Target, an RHS repeat domain-containing protein from Pseudomonas aeruginosa: GNLTQDRAARKLAYDAQGRLQSVSLDGQQVAEYRYNALGQRIVKLTPESVTTYLYGPDGQLLGEAEHDGSGRKLRARYYLWLDLSLIHIS

Starting binder, an 80-residue minibinder: MSKRKKKLRYVEAILDFIEDVVRELKDLPSPKAQAAFEMVLEFIREFMGPEFEELVQAGSAESLLEAIESARKEVRALRK

Here is the predicted structure of the unmutated complex.
Amino acid sequence: GNLTQDRAARKLAYDAQGRLQSVSLDGQQVAEYRYNALGQRIVKLTPESVTTYLYGPDGQLLGEAEHDGSGRKLRARYYLWLDLSLIHIS
Amino acid sequence: MSKRKKKLRYVEAILDFIEDVVRELKDLPSPKAQAAFEMVLEFIREFMGPEFEELVQAGSAESLLEAIESARKEVRALRK
């Protein structure tokens, strides 16, 4: 066995575009991030949960939600969600 | 921009979001892939309204992606 938690404490990994891709503690990955084609973060994965981030057409953050490993909602915040039943078309 | 066109831009952005999430999460190990799929269905039910209920009838990530593409084409046609 090797020394020490300090050597494997927190490590950050970045993708080819320089965006944070993952975080590891003590040699274990504790978070992973995914991005859309515009470079916006859309997903955060942890061992316990999945967090998603919703953006509007002009790039504004409209909401975020976290679900556990079984898909049960843990929390959600929507900053502008009214009237998104927009397809009441004929 | 008219209110109808503005709303359609939001609908298209939300369809793009759903597709991106599904594509990023469908290849995860089974418990997380299933959780991600259920999360997407919950979002559609709660956030997008009854005209998108047909999306929640999808039985898999693949069939959901097909339904999203069909819905996107309809939205784009309405934007002219």
């Amino acid at each position: 066995g090797n020394l020490t938690q300090d050597r494997a404490a927190r490590k950050l990994a970045y993708d080819a575009q320089g965006r944070l891709q993952s975080v590891s503690l003590d040699g274990q990955q504790v978070a992973e991030y995914r991005y859309n084609a515009l470079g916006q973060r859309i997903v955060k994965l942890t061992p316990e949960s999945v967090t998603t981030y919703l953006y509007g057409p002009d790039g504004q953050l409209l909401g975020e939600a976290e679900h556990d490993g079984s898909g049960r909602k843990l929390r959600a915040r929507y900053y502008l969600w009214l009237d998104l039943s927009l397809i009441h078309i004929s | 921009m008219s209110k109808r066109k503005k709303k359609l831009r939001y609908v298209e952005a939300i369809l793009d979001f759903i597709e991106d999430v599904v594509r990023e999460l469908k290849d995860l190990p089974s418990p997380k892939a299933q959780a991600a799929f259920e999360m997407v269905l919950e979002f559609i039910r709660e956030f997008m309204g009854p005209e998108f209920e047909e999306l929640v009838q999808a039985g898999s990530a693949e069939s959901l992606l097909e339904a999203i593409e069909s819905a996107r084409k309809e939205v784009r046609a309405l934007r002219k």

The site was mainly a set of target strands and their connecting loops. The binder's first two helices lay across target Val43, Leu45, Val50, Thr52, Leu54, Leu62 and Tyr78, and formed salt bridges with target Arg34, Asp58 and Lys73. All structures and binding outcomes here were computed, and none was measured. Each variant was made from the best design so far, the incumbent, and compared with it.

The first variant changed binder Ala35 to Arg and Phe52 to His. Ala35, in helix 2, had rested on target Gly69 and Ser70; Phe52, in helix 3, had no steady partner. The pair appeared to impair predicted binding severely. No reliable pose emerged. Arginine may have crowded the target loop, though the histidine could also have been responsible.

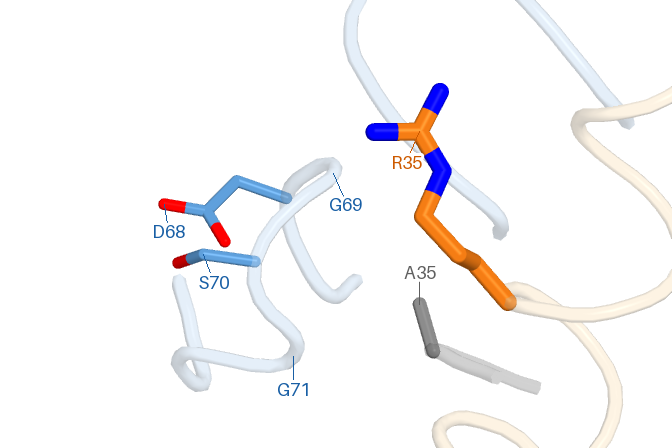
Binder Ala35 to Arg beside target Asp68, Gly69, Ser70 and Gly71, with the old side chain gray, the new one orange and target residues blue. Each close-up shows one of several predicted models, with close polar atoms joined by dashes; some don't hold up in repeat predictions, and the text doesn't count them.

Next came Ile14 to Asp, Phe47 to Ala and Glu51 to Gln. Ile14, in helix 1, had touched target Leu84, and Phe47, in helix 2, target Leu54, Tyr78, Trp81 and Leu84. Glu51, in helix 3, had only grazed the target. This variant was predicted to bind far less strongly than the incumbent. Its placement was uncertain, plausibly because two greasy contacts had given way to a charge and a cavity.

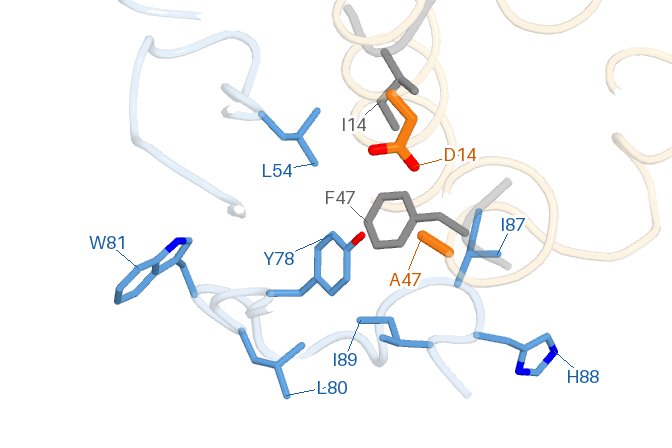
Binder Phe47 to Ala and Ile14 to Asp, with target Leu54, Tyr78, Leu80 and Trp81.

Met48, in helix 2, had brushed target Leu84 and Ser85 and was changed to Phe. The prediction: a worse binder. The model found no dependable pose. Such slight contacts did not explain this, although a rigid ring may have fitted poorly where flexible methionine had sat.

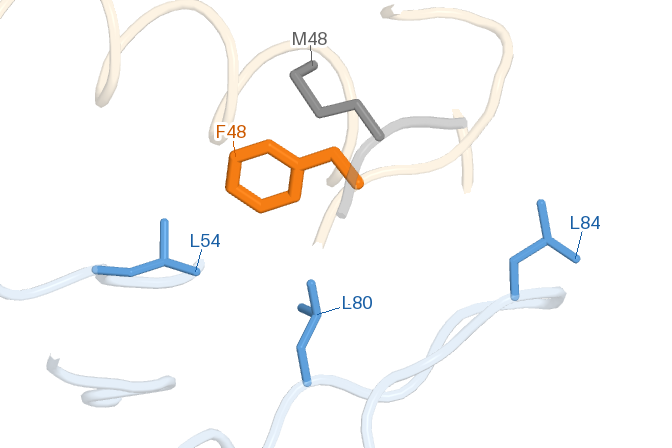
Binder Met48 to Phe near target Leu54, Leu80 and Leu84.

Gln34 to Arg and Met39 to Ser both fell in helix 2. Gln34 had no lasting target contact, while Met39 had lain against target Val50, Thr52 and His67. With this pair, predicted binding improved, and the variant became the incumbent. Arg34 reached target Ser70 and Gly71, and Ser39 hydrogen-bonded to target Thr52. Binder Pro31 and Lys32 also gained contacts, while Glu46 lost its salt bridge to target Lys73. A smaller residue at 39 may have let the helix settle closer, but neither mutation was tested alone.

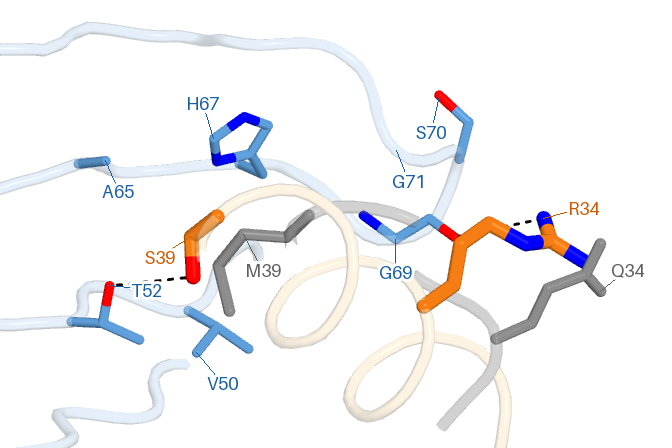
Binder Met39 to Ser and Gln34 to Arg, with target Thr52, His67, Ser70 and Gly71.

The next variant combined Glu24 to Arg, Glu38 to Asn and Phe47 to Asn. Glu24, in helix 1, had paired with target Arg34. In helix 2, Glu38 had touched target His67 and Gly71, and Phe47 target Leu54, Tyr78 and Leu80. The modelled grip loosened drastically, and no pose could be trusted. Facing one arginine with another and putting an amide on a hydrophobic patch were both likely liabilities.

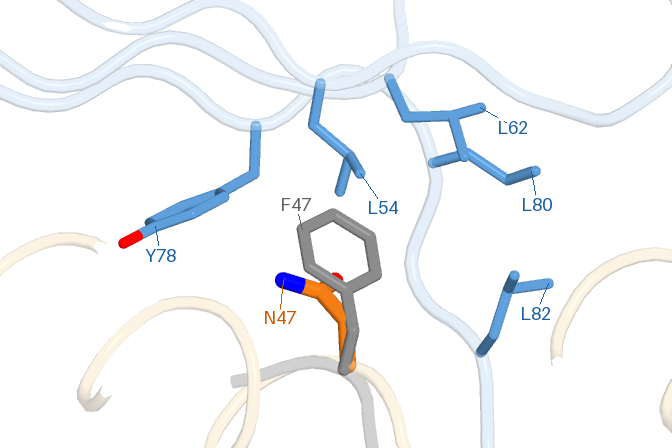
Binder Phe47 to Asn, laid onto the earlier pose, with target Leu54, Leu62, Tyr78 and Leu80.

Arg4 to Leu, Phe47 to Val and Glu51 to Trp followed. Arg4, in helix 1, had skimmed target Ser90, Glu51 had touched target Ile87, and Phe47 had covered the same hydrophobic patch. Predicted affinity probably sank far below the incumbent's. Again the binder had no clear placement. Valine was hydrophobic but perhaps too short to replace the ring; the other mutations could have contributed.

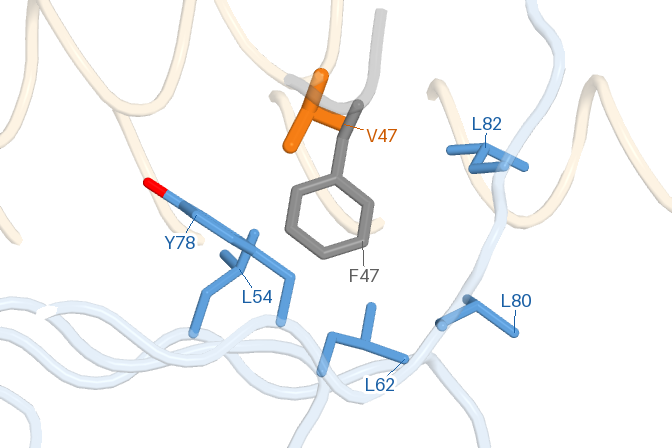
Binder Phe47 to Val with target Leu54, Leu62, Tyr78 and Leu80.

Glu46, in helix 2, had lain against target Tyr78 and Trp81 and was changed to Lys. The mutation appeared to improve predicted binding and was carried forward. Lys46 touched only target Tyr78, so added contacts did not explain the gain. Lysine's long aliphatic stem and positive charge may have suited the aromatic ring better than a carboxylate did.

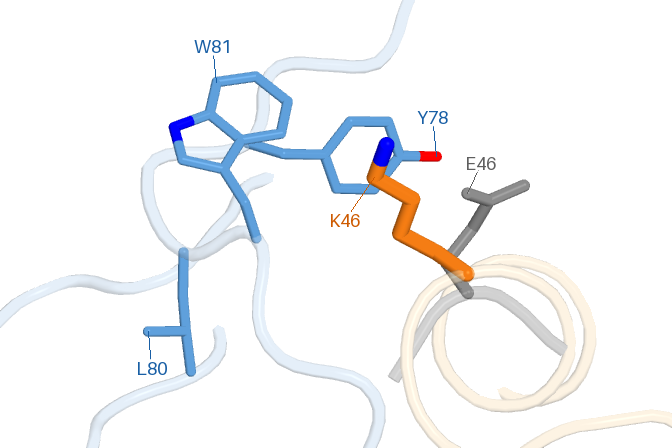
Binder Glu46 to Lys beside target Tyr78, Leu80 and Trp81.

Tyr10 to Glu altered a helix 1 residue that had touched target Pro57, Leu62, Leu80 and Leu84 and hydrogen-bonded to target Gln60. In the model, this variant seemed to bind less strongly than the incumbent. Glu10 kept only target Pro57. Binder Lys7 gained a salt bridge to target Asp83, but Arg9 lost its own to target Asp58. In this background, nothing apparently made up for the ring's packing.

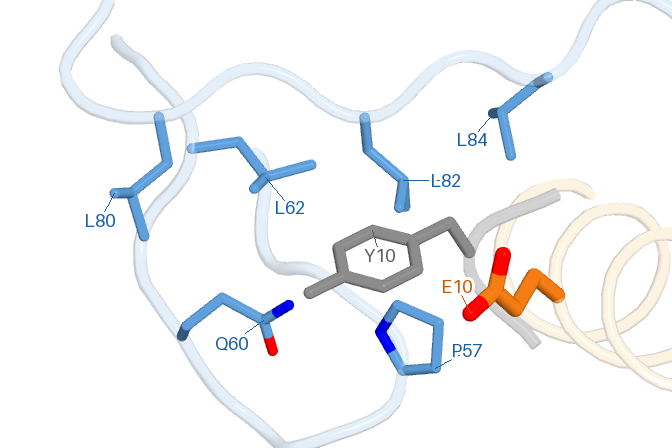
Binder Tyr10 to Glu with target Pro57, Gln60, Leu62, Leu80 and Leu84.

Val11 to Ile, Glu42 to Asp and Lys46 to Glu were tried together. Val11, in helix 1, had touched target Ile89. Glu42, in helix 2, had paired with target Lys73, touched target Ala76 and hydrogen-bonded to target Tyr78, which Lys46 also contacted. The computed result: a worse binder. Ile11 and Glu46 kept the same partners. Asp42 held the salt bridge but traded target Tyr78 for His67. Its shorter reach and the undoing of the earlier gain at 46 were both plausible causes.

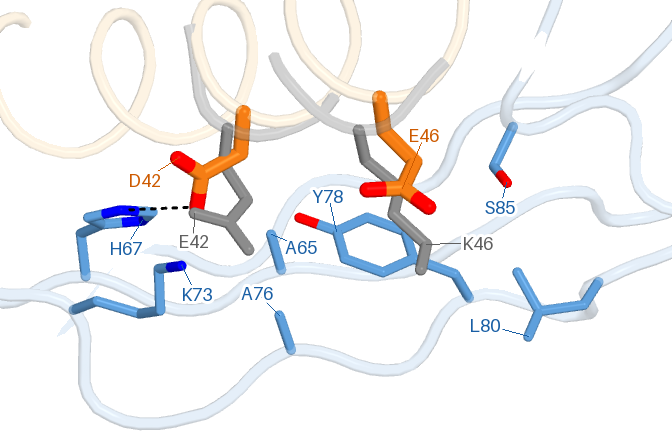
Binder Glu42 to Asp and Lys46 to Glu, with target His67, Lys73, Ala76 and Tyr78.

Lys7, in helix 1, had rested on target Leu84 and was changed to Arg. Predicted binding held roughly steady, and the incumbent stayed. Arg7 touched target Ile87 instead, suggesting that either long, positive side chain could serve here.

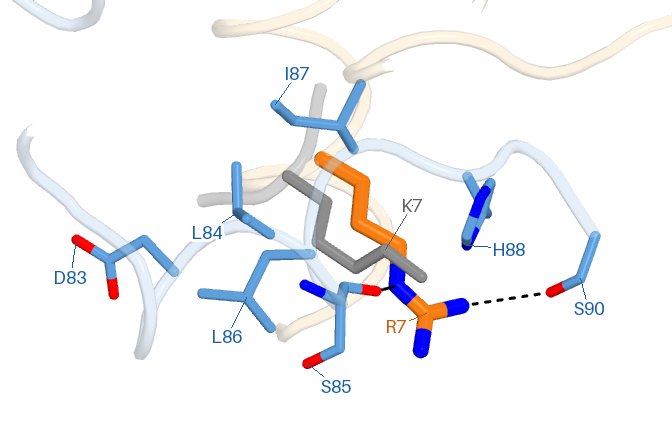
Binder Lys7 to Arg near target Leu84 and Ile87.

Ala35 to Phe, Ala36 to Gly and Phe47 to His all lay in helix 2. Ala35 had touched target Val50 and His67, and Ala36 had grazed Val50. Phe47 had packed against target Leu54 and Tyr78, with a backbone hydrogen bond to target Leu84. The predicted grip loosened sharply. The pose shifted: Phe35 spread over the target loop from Asp68 to Gly71, and His47 kept only target Tyr78. Bulk at 35, a helix-weakening glycine and a more polar ring at 47 could each have hurt.

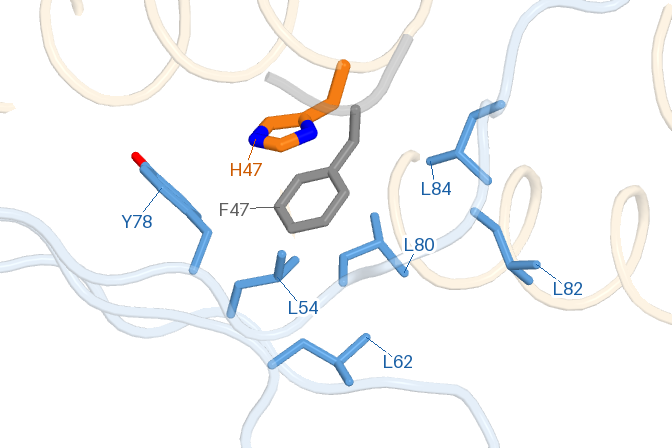
Binder Phe47 to His with target Leu54, Leu62, Tyr78 and Leu84.

Pro31, at the start of helix 2, had touched target Gly69 and was changed to Asn. Predicted affinity probably stayed level with the incumbent's, so the mutation was not kept. Asn31 made the same contact, which evidently did not require proline.

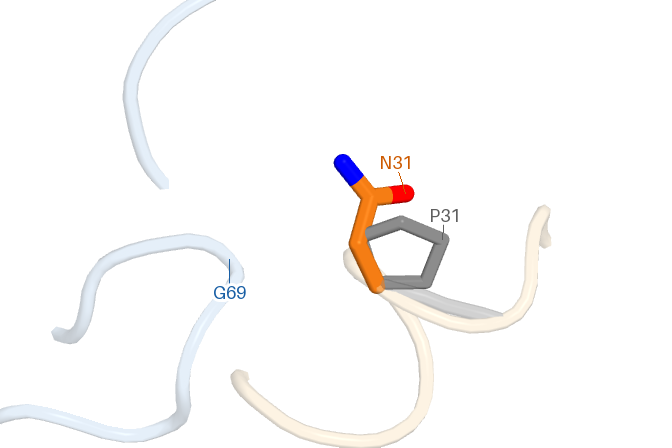
Binder Pro31 to Asn beside target Gly69.

Tyr10 to Glu was then combined with Phe17 to Ser and Leu25 to Val, all in helix 1. Tyr10 had held its contacts around target Pro57 and Leu62, Phe17 had covered target Thr52, Tyr53 and Leu54, and Leu25 had no steady partner. The trio appeared to improve predicted binding and became the incumbent. Glu10 only skimmed target Pro57, but Ser17 hydrogen-bonded to the backbone of target Tyr55, and Val25 met target Val43. Binder Ile14 reached target Leu62, and Asp20 bonded to target Asn36. Smaller side chains may have let the helix reseat. Since Glu10 alone had been unfavorable, its companions either outweighed that cost or changed what the position needed.

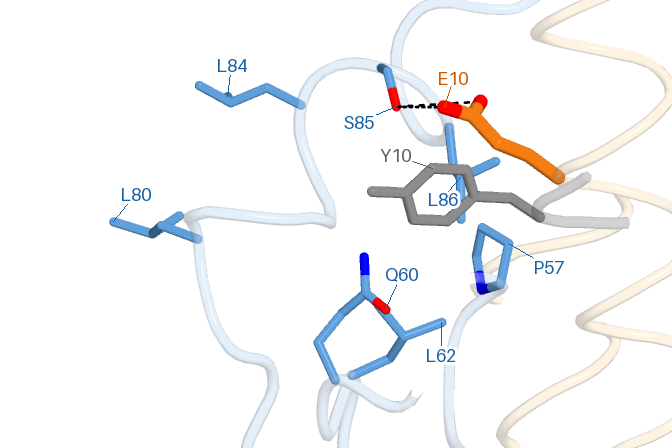
Binder Tyr10 to Glu with target Pro57, Gln60, Leu62 and Leu84.

Pro31, still against target Gly69, was next changed to Asp. This variant seemed, by prediction, to bind about as strongly as the incumbent, which was retained. Asp31 kept the contact, and binder Arg34 gained a hydrogen bond to the backbone of target Gly69. The position apparently tolerated a charge too.

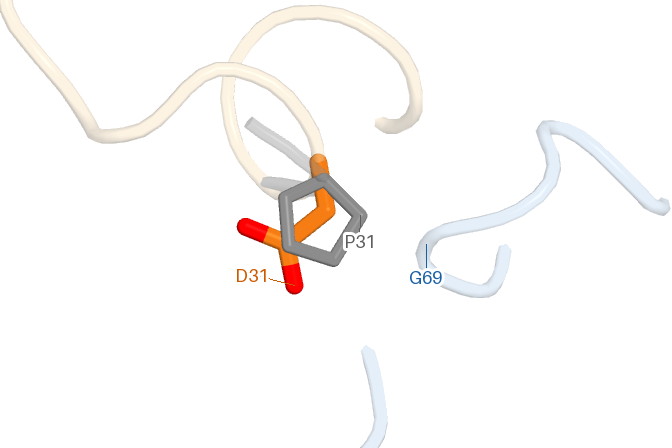
Binder Pro31 to Asp beside target Gly69.

Glu38 to Leu, Glu42 to Asp and Phe43 to Ile ran along helix 2. Glu38 had touched target His67 and Gly71, and Glu42 had engaged target Lys73 and Tyr78. Phe43 had spanned target Thr52 to Leu54, Gly63 to Ala65, and Tyr78. The modelled outcome: a worse binder. Leu38 kept its partners, but Asp42 and Ile43 both lost target Tyr78, and Ile43 also left target Tyr53 and Gly63. The shorter side chains probably covered the strands less fully.

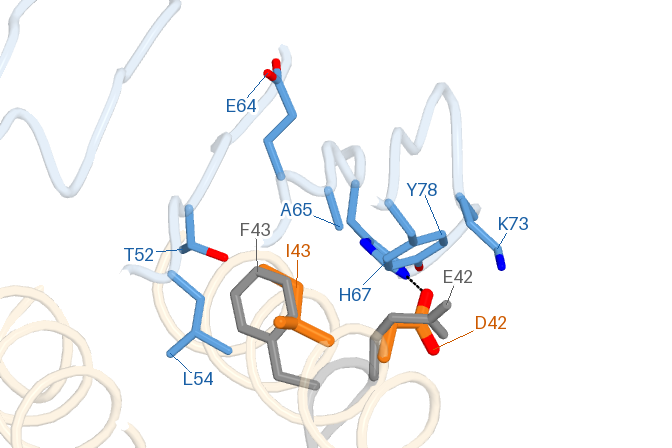
Binder Phe43 to Ile and Glu42 to Asp, with target Thr52, Leu54, His67, Lys73 and Tyr78.

Val11 to Ile and Glu51 to Asp changed two residues that by then had no consistent target contact. Predicted binding held about level, and neither was adopted. Ile11 touched target Leu84 and Leu86, and Asp51 hydrogen-bonded to the backbone of target Leu86 and Ile87. Binder Ile14 and Phe47 both lost target Leu62, so peripheral gains may have been offset centrally.

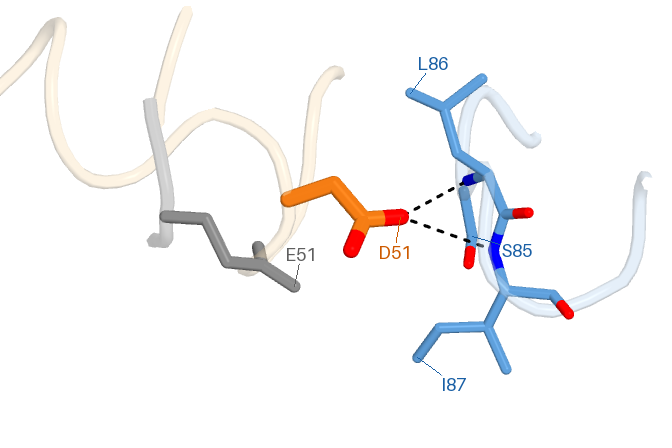
Binder Glu51 to Asp, with the old binder laid onto the new pose, beside target Ser85, Leu86 and Ile87.

Ser39, which had touched target Thr52 and hydrogen-bonded to target His67 and the Ala65 backbone, was changed to Gln. The computed grip loosened. Gln39 kept those partners and added hydrogen bonds to target Val50 and Thr52, yet binder Ser17, Glu24 and Lys32 each lost a contact. The longer side chain may have propped the binder away from its seat, consistent with the earlier gain when methionine was replaced.

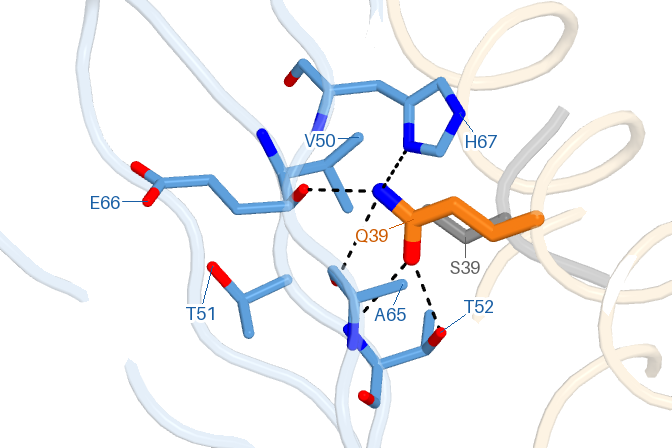
Binder Ser39 to Gln with target Val50, Thr52, Ala65 and His67.

Glu42 to Asp and Phe43 to Ile were also tried with Glu38 left intact. Glu42 had bridged target Lys73 and Tyr78, and Phe43 had spread across the neighboring strands. Predicted affinity probably fell below the incumbent's. Asp42 again turned to target His67, Ile43 retained only target Thr52, Leu54 and Ala65, and binder Ser39 lost its bond to target His67. The pair was thus unfavorable even without Leu38, probably through lost reach and packing, though their shares remained unresolved.

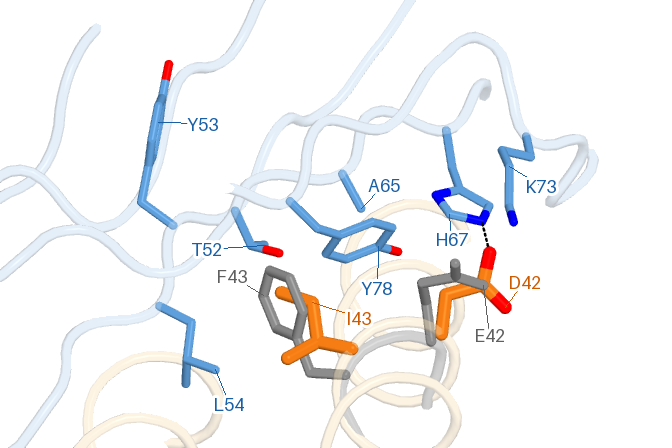
Binder Phe43 to Ile and Glu42 to Asp, with target Thr52, Tyr53, Leu54, Ala65, Lys73 and Tyr78.

The best design overall carried Tyr10 to Glu, Phe17 to Ser, Leu25 to Val, Gln34 to Arg, Met39 to Ser and Glu46 to Lys. It was predicted to bind far better than the start, with a confidently modelled interface.

Final binder: MSKRKKKLREVEAILDSIEDVVREVKDLPSPKARAAFESVLEFIRKFMGPEFEELVQAGSAESLLEAIESARKEVRALRK

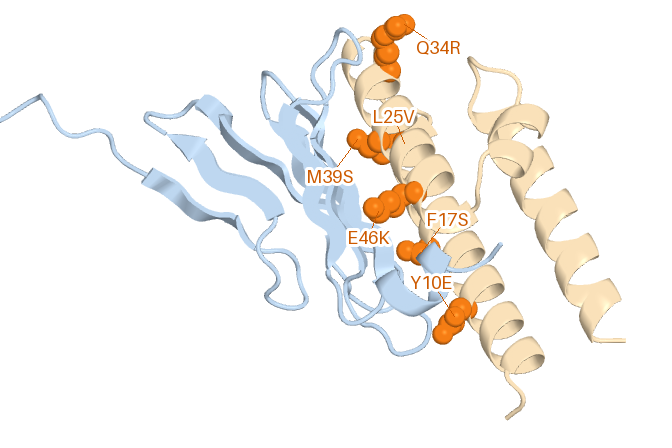
The final complex, with the target pale blue, the binder pale orange and side chains that differ from the start as orange spheres.

The predictions favored binder phenylalanines at 43 and 47 over target Leu54 and Tyr78, with hydrophobic Ile14 alongside. Every variant replacing either ring fared worse, although each carried other mutations. They favored small polar residues facing the strands, Ser17 and Ser39, and a compact Ala35 by the target's Asp68 to Gly71 loop. Ser17 arrived with Val25 and Glu10, and Ser39 with Arg34, so those were best regarded as sets. Around this core, binder Arg9, Glu24 and Glu42 paired with target Asp58, Arg34 and Lys73, and lysine was preferred to glutamate at 46. Positions 7 and 31 tolerated the substitutions tried.

The predictions argued against Gln39, Phe48 and Glu10 as lone mutations and, less directly, against bulk at 35, an acid at 14, charge reversal at 24 and shortening at 42. Extra hydrogen bonds did not improve predicted binding when contacts elsewhere were lost.